A tryptophan on one helix of the target, the pre-16S rRNA nuclease of Gammaproteobacteria, marks the site where an 89-residue minibinder docks. All structures and binding outcomes here are computed rather than measured.

Target sequence: MGWFRQQQVKVLGKEAKVVLSLDYGTKNIGICVAETYTGQTKPLPVIENNSALFGKLNELLEDWKPSLVLIGIPPKIKEDFRDGLIRTKNYFVKELNMKVIEINEDFTSQGLDKDKKKYMKDSYSAELIFQDWFNNKDG

Starting binder: SEEEEELEEEFEEAFEAFLEAAENFEAKLESGEKLSKSERKDFVRRYEAFKAAAKKSPSSEVRAMFIGYSSMGDEAAEAVEEMEEEEEQ

Predicted complex (target, then binder):
Amino acid sequence: MGWFRQQQVKVLGKEAKVVLSLDYGTKNIGICVAETYTGQTKPLPVIENNSALFGKLNELLEDWKPSLVLIGIPPKIKEDFRDGLIRTKNYFVKELNMKVIEINEDFTSQGLDKDKKKYMKDSYSAELIFQDWFNNKDG
Amino acid sequence: SEEEEELEEEFEEAFEAFLEAAENFEAKLESGEKLSKSERKDFVRRYEAFKAAAKKSPSSEVRAMFIGYSSMGDEAAEAVEEMEEEEEQ
Repeated sequence: MGWFRQQQVKVLGKEAKVVLSLDYGTKNIGICVAETYTGQTKPLPVIENNSALFGKLNELLEDWKPSLVLIGIPPKIKEDFRDGLIRTKNYFVKELNMKVIEINEDFTSQGLDKDKKKYMKDSYSAELIFQDWFNNKDG
Repeated sequence: SEEEEELEEEFEEAFEAFLEAAENFEAKLESGEKLSKSERKDFVRRYEAFKAAAKKSPSSEVRAMFIGYSSMGDEAAEAVEEMEEEEEQ
């Protein structure tokens, strides 16, 4: 039994990379980490979008060491949302030297999920952003 | 490198220990039994060691594997915490 698991560990560990996916919001930012071999995800608690944001982003990168960041782009955004989103993207690119990919979001989060924990709500959206990218990368 | 091989072996040992505790937890749930206090402490200890070993490794592939198992680990840890709360009431 341990033999099969040890073989799975070695195969997965050689090919998988870590991706950080974000659902930006003016109040909260949804966070999901994921691995690229099987597409498994780990939604994390949302981060408040306040003056401590960039410090918490630094901590996330130190904890997970992702090779790629995904940021969801909704189809319609107001100017203050756009400015905050751009500032956050630029922080990753310019200050943290991360590759960032923008993912266009379809408007499909209506009717979610009164049973899910509210402090995780935006992180489930970040999970969907990753899954969309993962399922459509390099067709 | 020899250092990377040693960290990989350390991670594999912690991973196997965690899997043993997780399998015991799953077997208890399927049979309708509850984990004893010592079993709950042992599970938490092994899961924390697994997380620490994954973060200690310089390998991003090890962190990716931890992501793959961490959903089950986090759910089990939450269930263990609920068992402790029920006993204290």

That tryptophan, Trp64, meets Arg63, Phe66 and Ile67 on binder helix 3, with Ile67 also resting on the target's strands. Binder Asp74 and Glu78 pair with target Lys42 and Lys117, while helix 1 reaches target Arg5. The starting binder is the first working design, and each round is compared with the working design of the moment.

## Round 1

Substituting Glu61 to Tyr and Arg63 to Tyr in helix 3 renders the binder less potent in prediction. Glu61 only grazes a target loop, whereas Arg63 lies against target Trp64 and Lys65. With two rings in their place, no reliable pose emerges, and the pair is dropped.

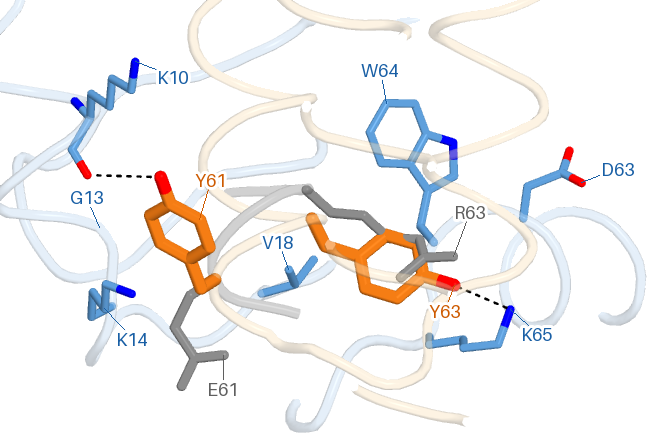
Glu61 to Tyr and Arg63 to Tyr, with old side chains gray, new ones orange, and target residues, including Lys14, Trp64 and Lys65, blue. Throughout, dashed lines are the polar contacts of just the one model drawn; some don't hold up in repeat predictions, and the text doesn't count them.

## Round 2

The Glu23 to Ser variant is expected to keep about the same affinity. Helix 1 loses both its salt bridge and its Leu19 contact with target Arg5, while binder Tyr69 gains a hydrogen bond to the backbone of target Gln7, perhaps compensating. The working design stays.

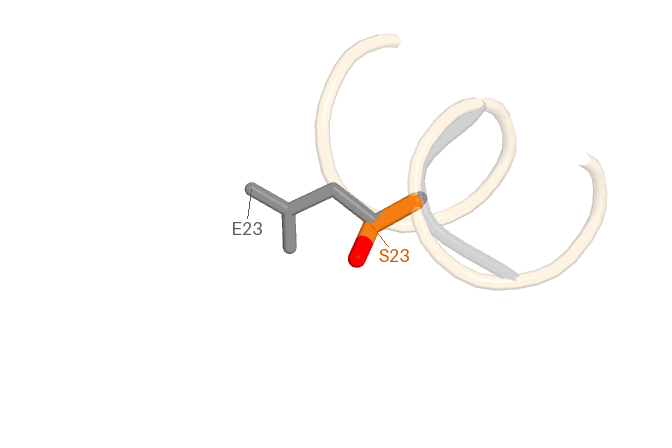
Glu23 to Ser, with the old binder overlaid on the new pose.

## Round 3

Leu19 to Asp, Ala64 to Thr and Ile67 to Leu make little difference to predicted complex formation. Position 19 lets go of target Arg5, Thr64 keeps target Ala16 and Glu35, and Leu67 still covers target Val33 and Trp64. Modest changes in helix 3 seem tolerated, but none is kept.

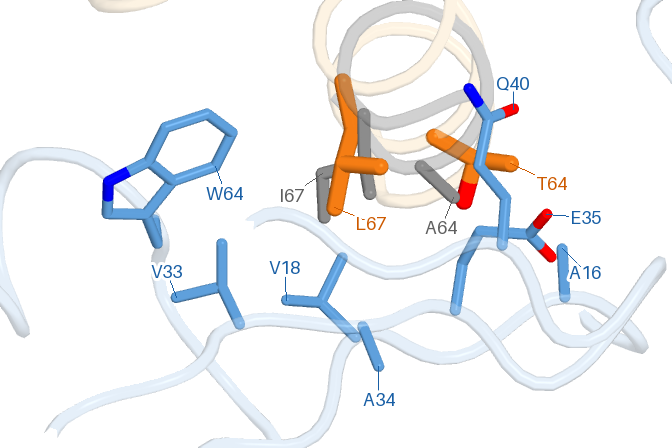
Ile67 to Leu and Ala64 to Thr, with target Ala16, Val33, Glu35 and Trp64.

## Round 4

Glu16 to Tyr, in helix 1, neither helps nor hurts modelled binding. A glancing contact with target Arg5 becomes one with target Gln8, suggesting a peripheral position. Glu16 stays.

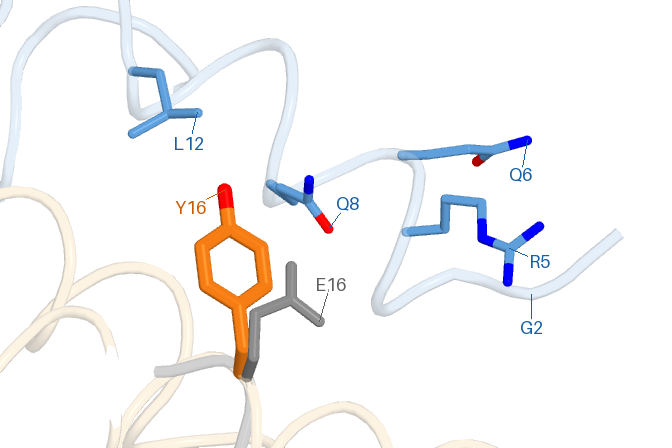
Glu16 to Tyr, with target Arg5 and Gln8.

## Round 5

Introducing Ile67 to Phe lowers predicted affinity. Isoleucine nestles among target Val18, Val33, Ala34 and Trp64, but the phenylalanine variant cannot be placed reliably. Since leucine is tolerated, this hydrophobic patch probably suits an aliphatic chain better than a larger, rigid ring. Ile67 stays.

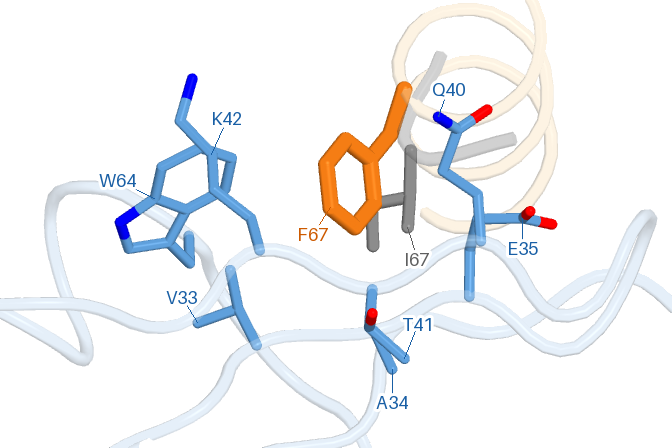
Ile67 to Phe, with target Val33, Ala34 and Trp64.

## Round 6

Glu12 to Lys and Glu23 to Gln, in helix 1, leave predicted potency about level. Position 12 has no lasting contact either way. Neutral Gln23 gives up the salt bridge to target Arg5, but binder Glu30 takes it over, which may offset the loss. Neither substitution is kept.

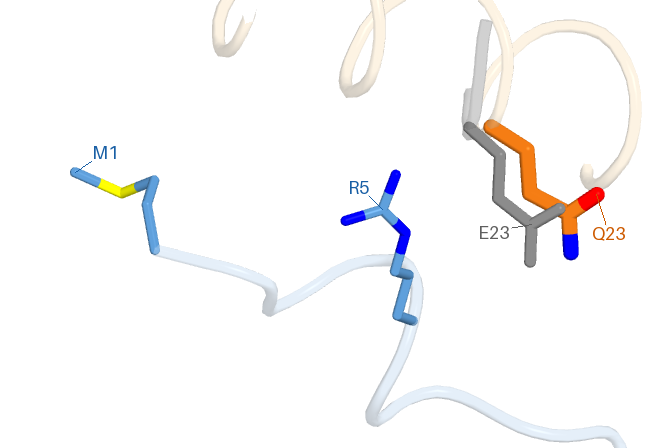
Glu23 to Gln, with target Met1 and Arg5.

## Round 7

The variant with Glu61 to His and Arg63 to Glu is predicted to lose affinity. An acid might seem a better neighbour for target Lys65, yet the pose becomes uncertain. Arginine's packing against target Trp64 may outweigh the charge repulsion, although His61 could also be responsible. Both are discarded.

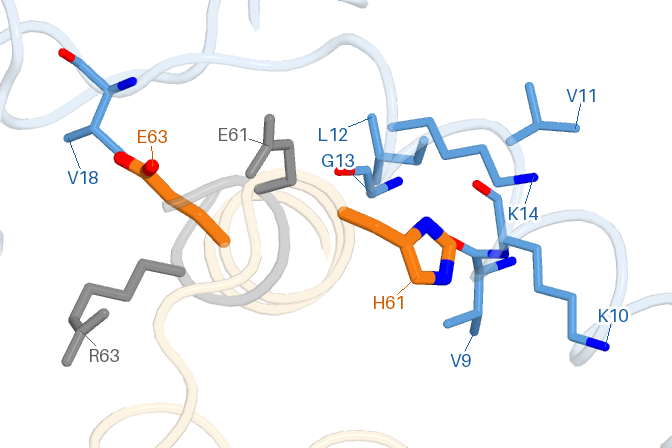
Glu61 to His and Arg63 to Glu, overlaid on the earlier pose, with target Leu12, Lys14 and Val18.

## Round 8

Glu61 to Gln and Met65 to Ile have little consequence for computed binding. Gln61 adds a hydrogen bond to the backbone of target Gly13, and Ile65 preserves helix 3's hydrophobic contact with target Leu12. The extra bond brings no evident benefit, and the working design stands.

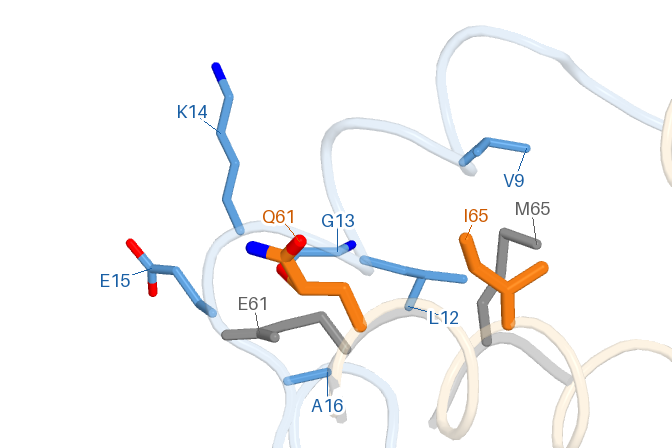
Glu61 to Gln and Met65 to Ile, with target Leu12 and Gly13.

## Round 9

Evaluated together, Ala64 to Tyr and Ser70 to Asp hurt predicted binding. In helix 3, Ala64 fits against target Ala16 and Glu35, and Ser70 hydrogen-bonds to target Lys42. The variant has no dependable pose and is dropped. Crowding by tyrosine is plausible but is not tested alone.

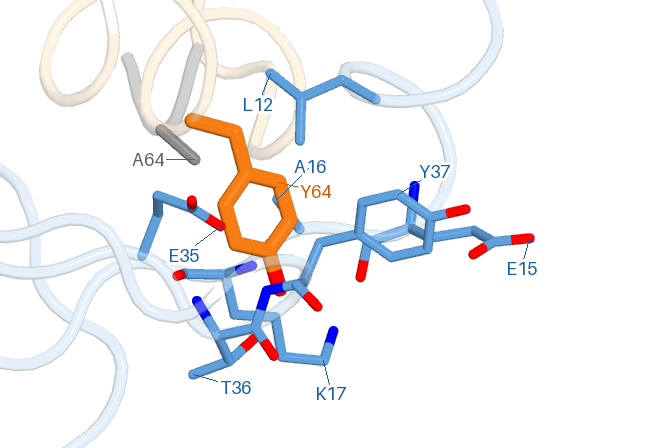
Ala64 to Tyr, overlaid on the earlier pose, with target Ala16 and Glu35.

## Round 10

Introducing Glu61 to Gln and Met72 to Arg raises predicted affinity. The Gln61 amide hydrogen-bonds to the backbone of target Lys14 and Ala16. Further along helix 3, Arg72 lies against target Trp3 and Phe4, where methionine has no lasting contact, and binder Glu26 joins it. Arginine often packs well on aromatic rings, and round 8 hints that Gln61 is insufficient, but neither substitution is isolated. Both enter the working design.

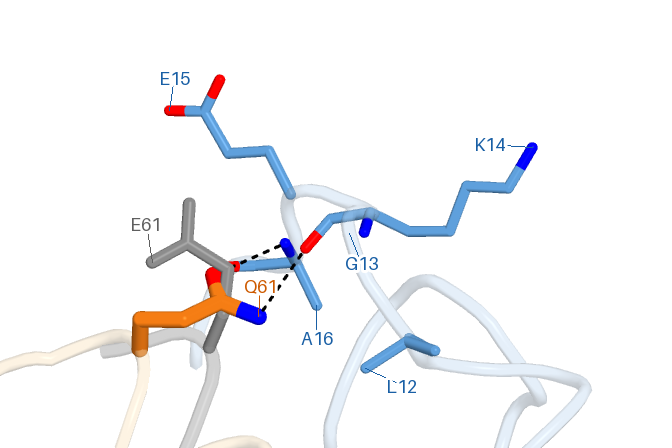
Glu61 to Gln, with target Lys14, Glu15 and Ala16.

## Round 11

Arg63 to Phe and Ile67 to Arg render the binder far less potent in prediction. Both original residues touch target Trp64, and no trustworthy pose survives their replacement. Burying a charge among the target's valines is a likely cost, though Phe63 may contribute. The pair is rejected.

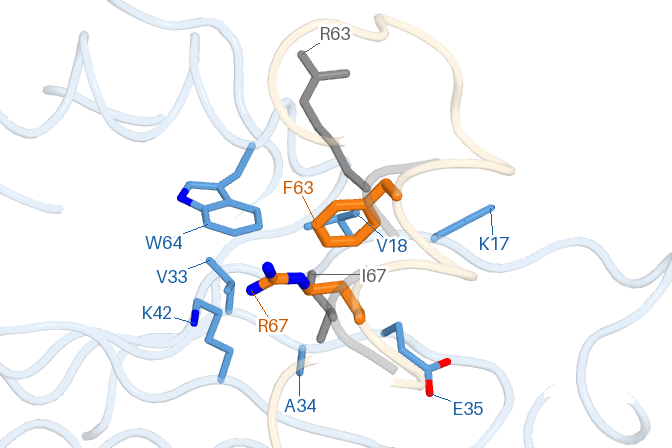
Ile67 to Arg and Arg63 to Phe, overlaid on the earlier pose, with target Val18, Val33 and Trp64.

## Round 12

The variant with Phe18 to Asp and Tyr69 to Leu is expected to lose affinity. Phe18 in helix 1 and Tyr69 in helix 3 both meet target Phe4, and Tyr69 also hydrogen-bonds to the target backbone. Without these rings the docking is uncertain, so both are retained.

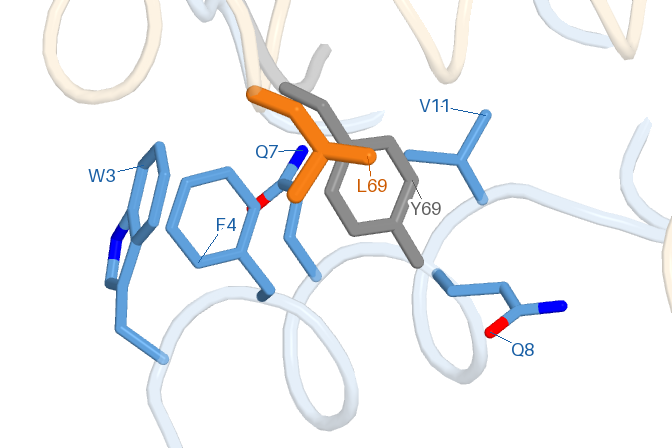
Tyr69 to Leu, with target Trp3, Phe4 and Gln8.

## Round 13

For Phe18 to Leu with Tyr69 to Phe, the predicted consequence is weaker binding. Leu18 no longer reaches target Phe4. Phe69 keeps most of its packing but, lacking a hydroxyl, loses the bonds to the backbone of target Phe4 and Gln8. Either loss could matter, and neither substitution is kept.

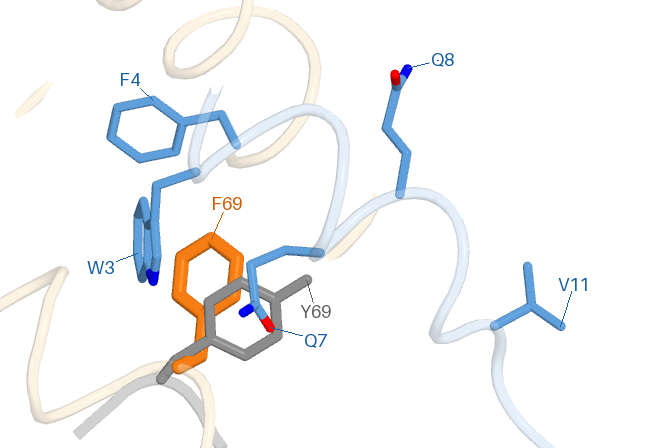
Tyr69 to Phe, with target Trp3, Phe4 and Gln8.

## Round 14

Lys55 to Leu, in helix 2, helps modelled binding. Lysine merely brushes target Asp63, whereas leucine settles against target Trp64, probably extending the nonpolar cover over its ring. Binder Ser71 also gains a hydrogen bond to target Gln40. Leu55 is carried forward.

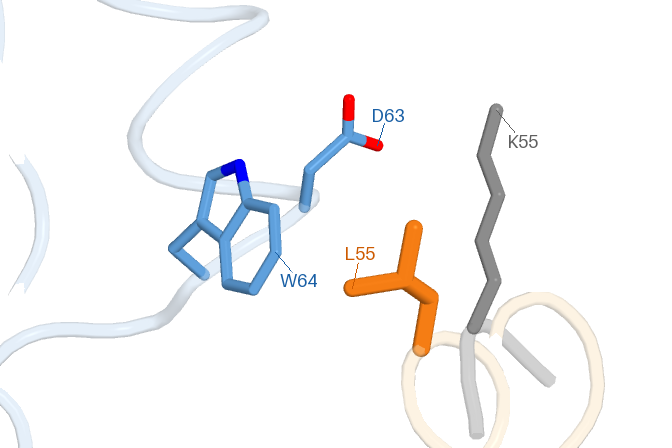
Lys55 to Leu, with target Asp63 and Trp64.

## Round 15

Introducing Gln61 to Phe, Arg72 to Lys and Gly73 to Met into helix 3 sharply lowers predicted affinity. Phe61 trades hydrogen bonds for packing on target Val11 and Leu12. Lys72 keeps target Trp3 but loses Phe4, which Met73 now touches. The added hydrophobic contacts apparently cannot replace what is lost, and all three are dropped.

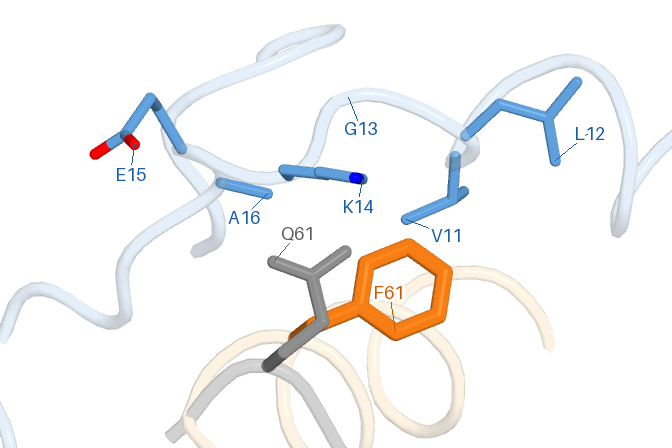
Gln61 to Phe, with target Val11, Leu12 and Lys14.

## Round 16

Arg63 to Lys and Ala64 to Leu leave predicted potency far lower. The binder adopts a different pose, with Lys63 away from target Trp64 and Lys65, and Leu64 on the patch normally occupied by binder Ile67. As in round 9, bulk at binder position 64 is suspect but not isolated. Neither is kept.

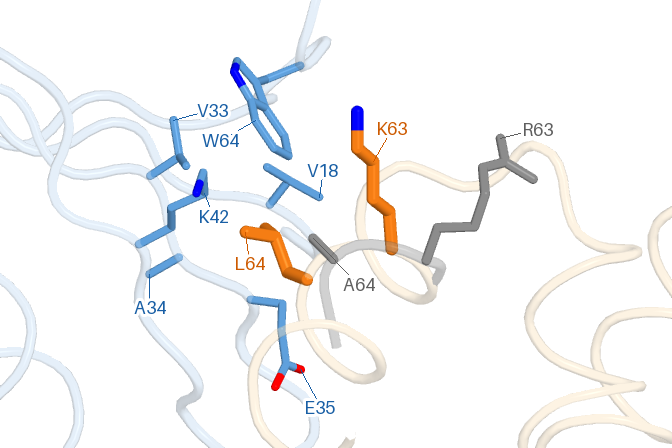
Ala64 to Leu and Arg63 to Lys, with the old binder overlaid on the new pose, beside target Val33 and Trp64.

## Round 17

The variant with Glu23 to Ser, Lys51 to Glu and Gly68 to Ser is predicted to gain affinity. Ser23 releases target Arg5, Glu51 in helix 2 removes a positive charge near target Lys42, and Ser68 in helix 3 touches target Glu35. The pose shifts, bringing binder Phe11 and Phe15 onto target Phe4 and Trp3. Ser23 alone is neutral in round 2, so charge relief or new packing seems the likelier cause. All three are carried forward.

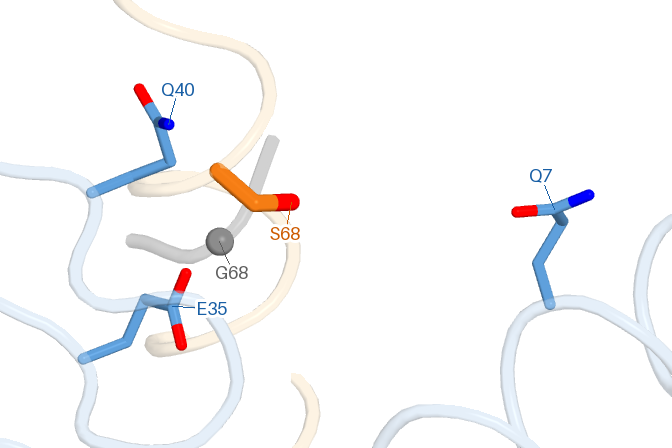
Gly68 to Ser, with target Gln7, Glu35 and Gln40.

## Round 18

Glu26 to Asp and Ala27 to Asp bring a predicted gain in complex formation. Neither helix 1 position has a lasting contact beforehand. As the pose shifts again, Asp26 hydrogen-bonds to the backbone of target Trp3, Phe4 and Arg5, and Asp27 forms a salt bridge with that arginine. The short Asp26 side chain plausibly caps the exposed amides at the start of the target's helix. Binder Phe18 returns to target Phe4 as binder Phe11 and Phe15 disengage. Both substitutions are kept.

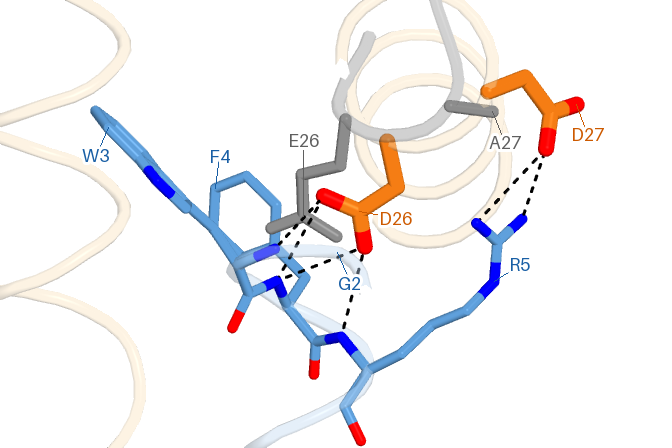
Glu26 to Asp and Ala27 to Asp, with the old binder overlaid on the new pose, beside target Trp3, Phe4 and Arg5.

## Round 19

Phe66 to Met, in helix 3, hurts computed binding. The ring rests on target Lys42 and Trp64, while methionine holds neither, suggesting that a broad, rigid surface is needed here. Phe66 stays.

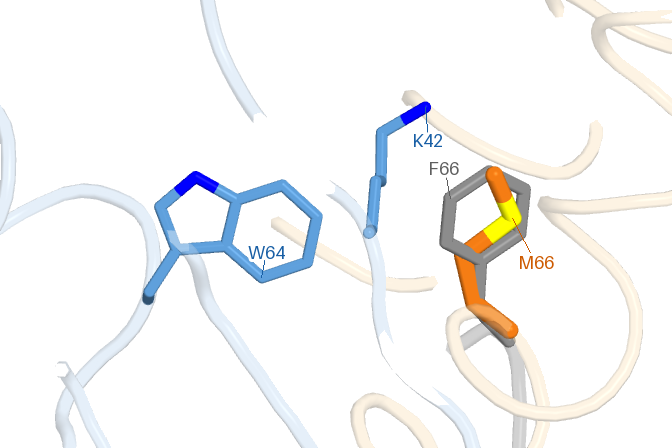
Phe66 to Met, with target Lys42 and Trp64.

## Final design

The best design is that of round 18, predicted to bind far better than the start. It carries Glu23 to Ser, Glu26 to Asp, Ala27 to Asp, Lys51 to Glu, Lys55 to Leu, Glu61 to Gln, Gly68 to Ser and Met72 to Arg.

Final sequence: SEEEEELEEEFEEAFEAFLEAASNFDDKLESGEKLSKSERKDFVRRYEAFEAAALKSPSSQVRAMFISYSSRGDEAAEAVEEMEEEEEQ

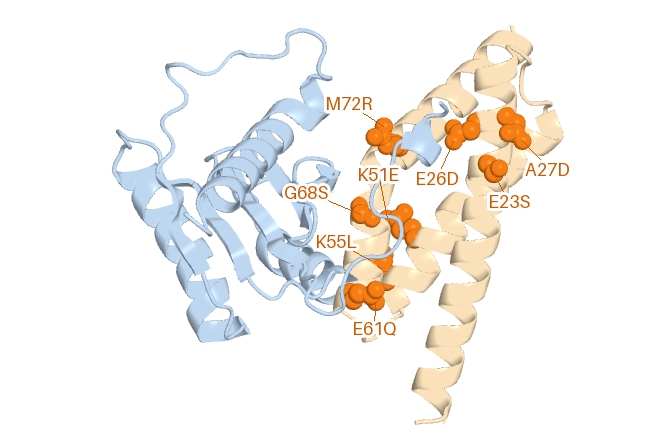
The final complex, with the target pale blue, the binder pale orange, and side chains that differ from the start as orange spheres.

The predictions favor a binder that grips two regions. Around target Trp64 and the adjoining strands, they favor aliphatic side chains at binder positions 55 and 67, an aromatic ring at 66, arginine at 63 and small residues at 64 and 68, with acids facing target Lys42 and Lys117. At the target's N-terminal helix and following loop, they favor binder aspartates at 26 and 27, Phe18 and Arg72 against target Phe4, and hydrogen-bonding side chains at 61 and 69.

Single substitutions argue against phenylalanine at binder position 67 and methionine at 66. Less certainly, since the evidence comes from combined substitutions, the predictions disfavor charge at 67, bulk at 64, replacing Arg63, and trading bonds to the target backbone for hydrophobic contact alone.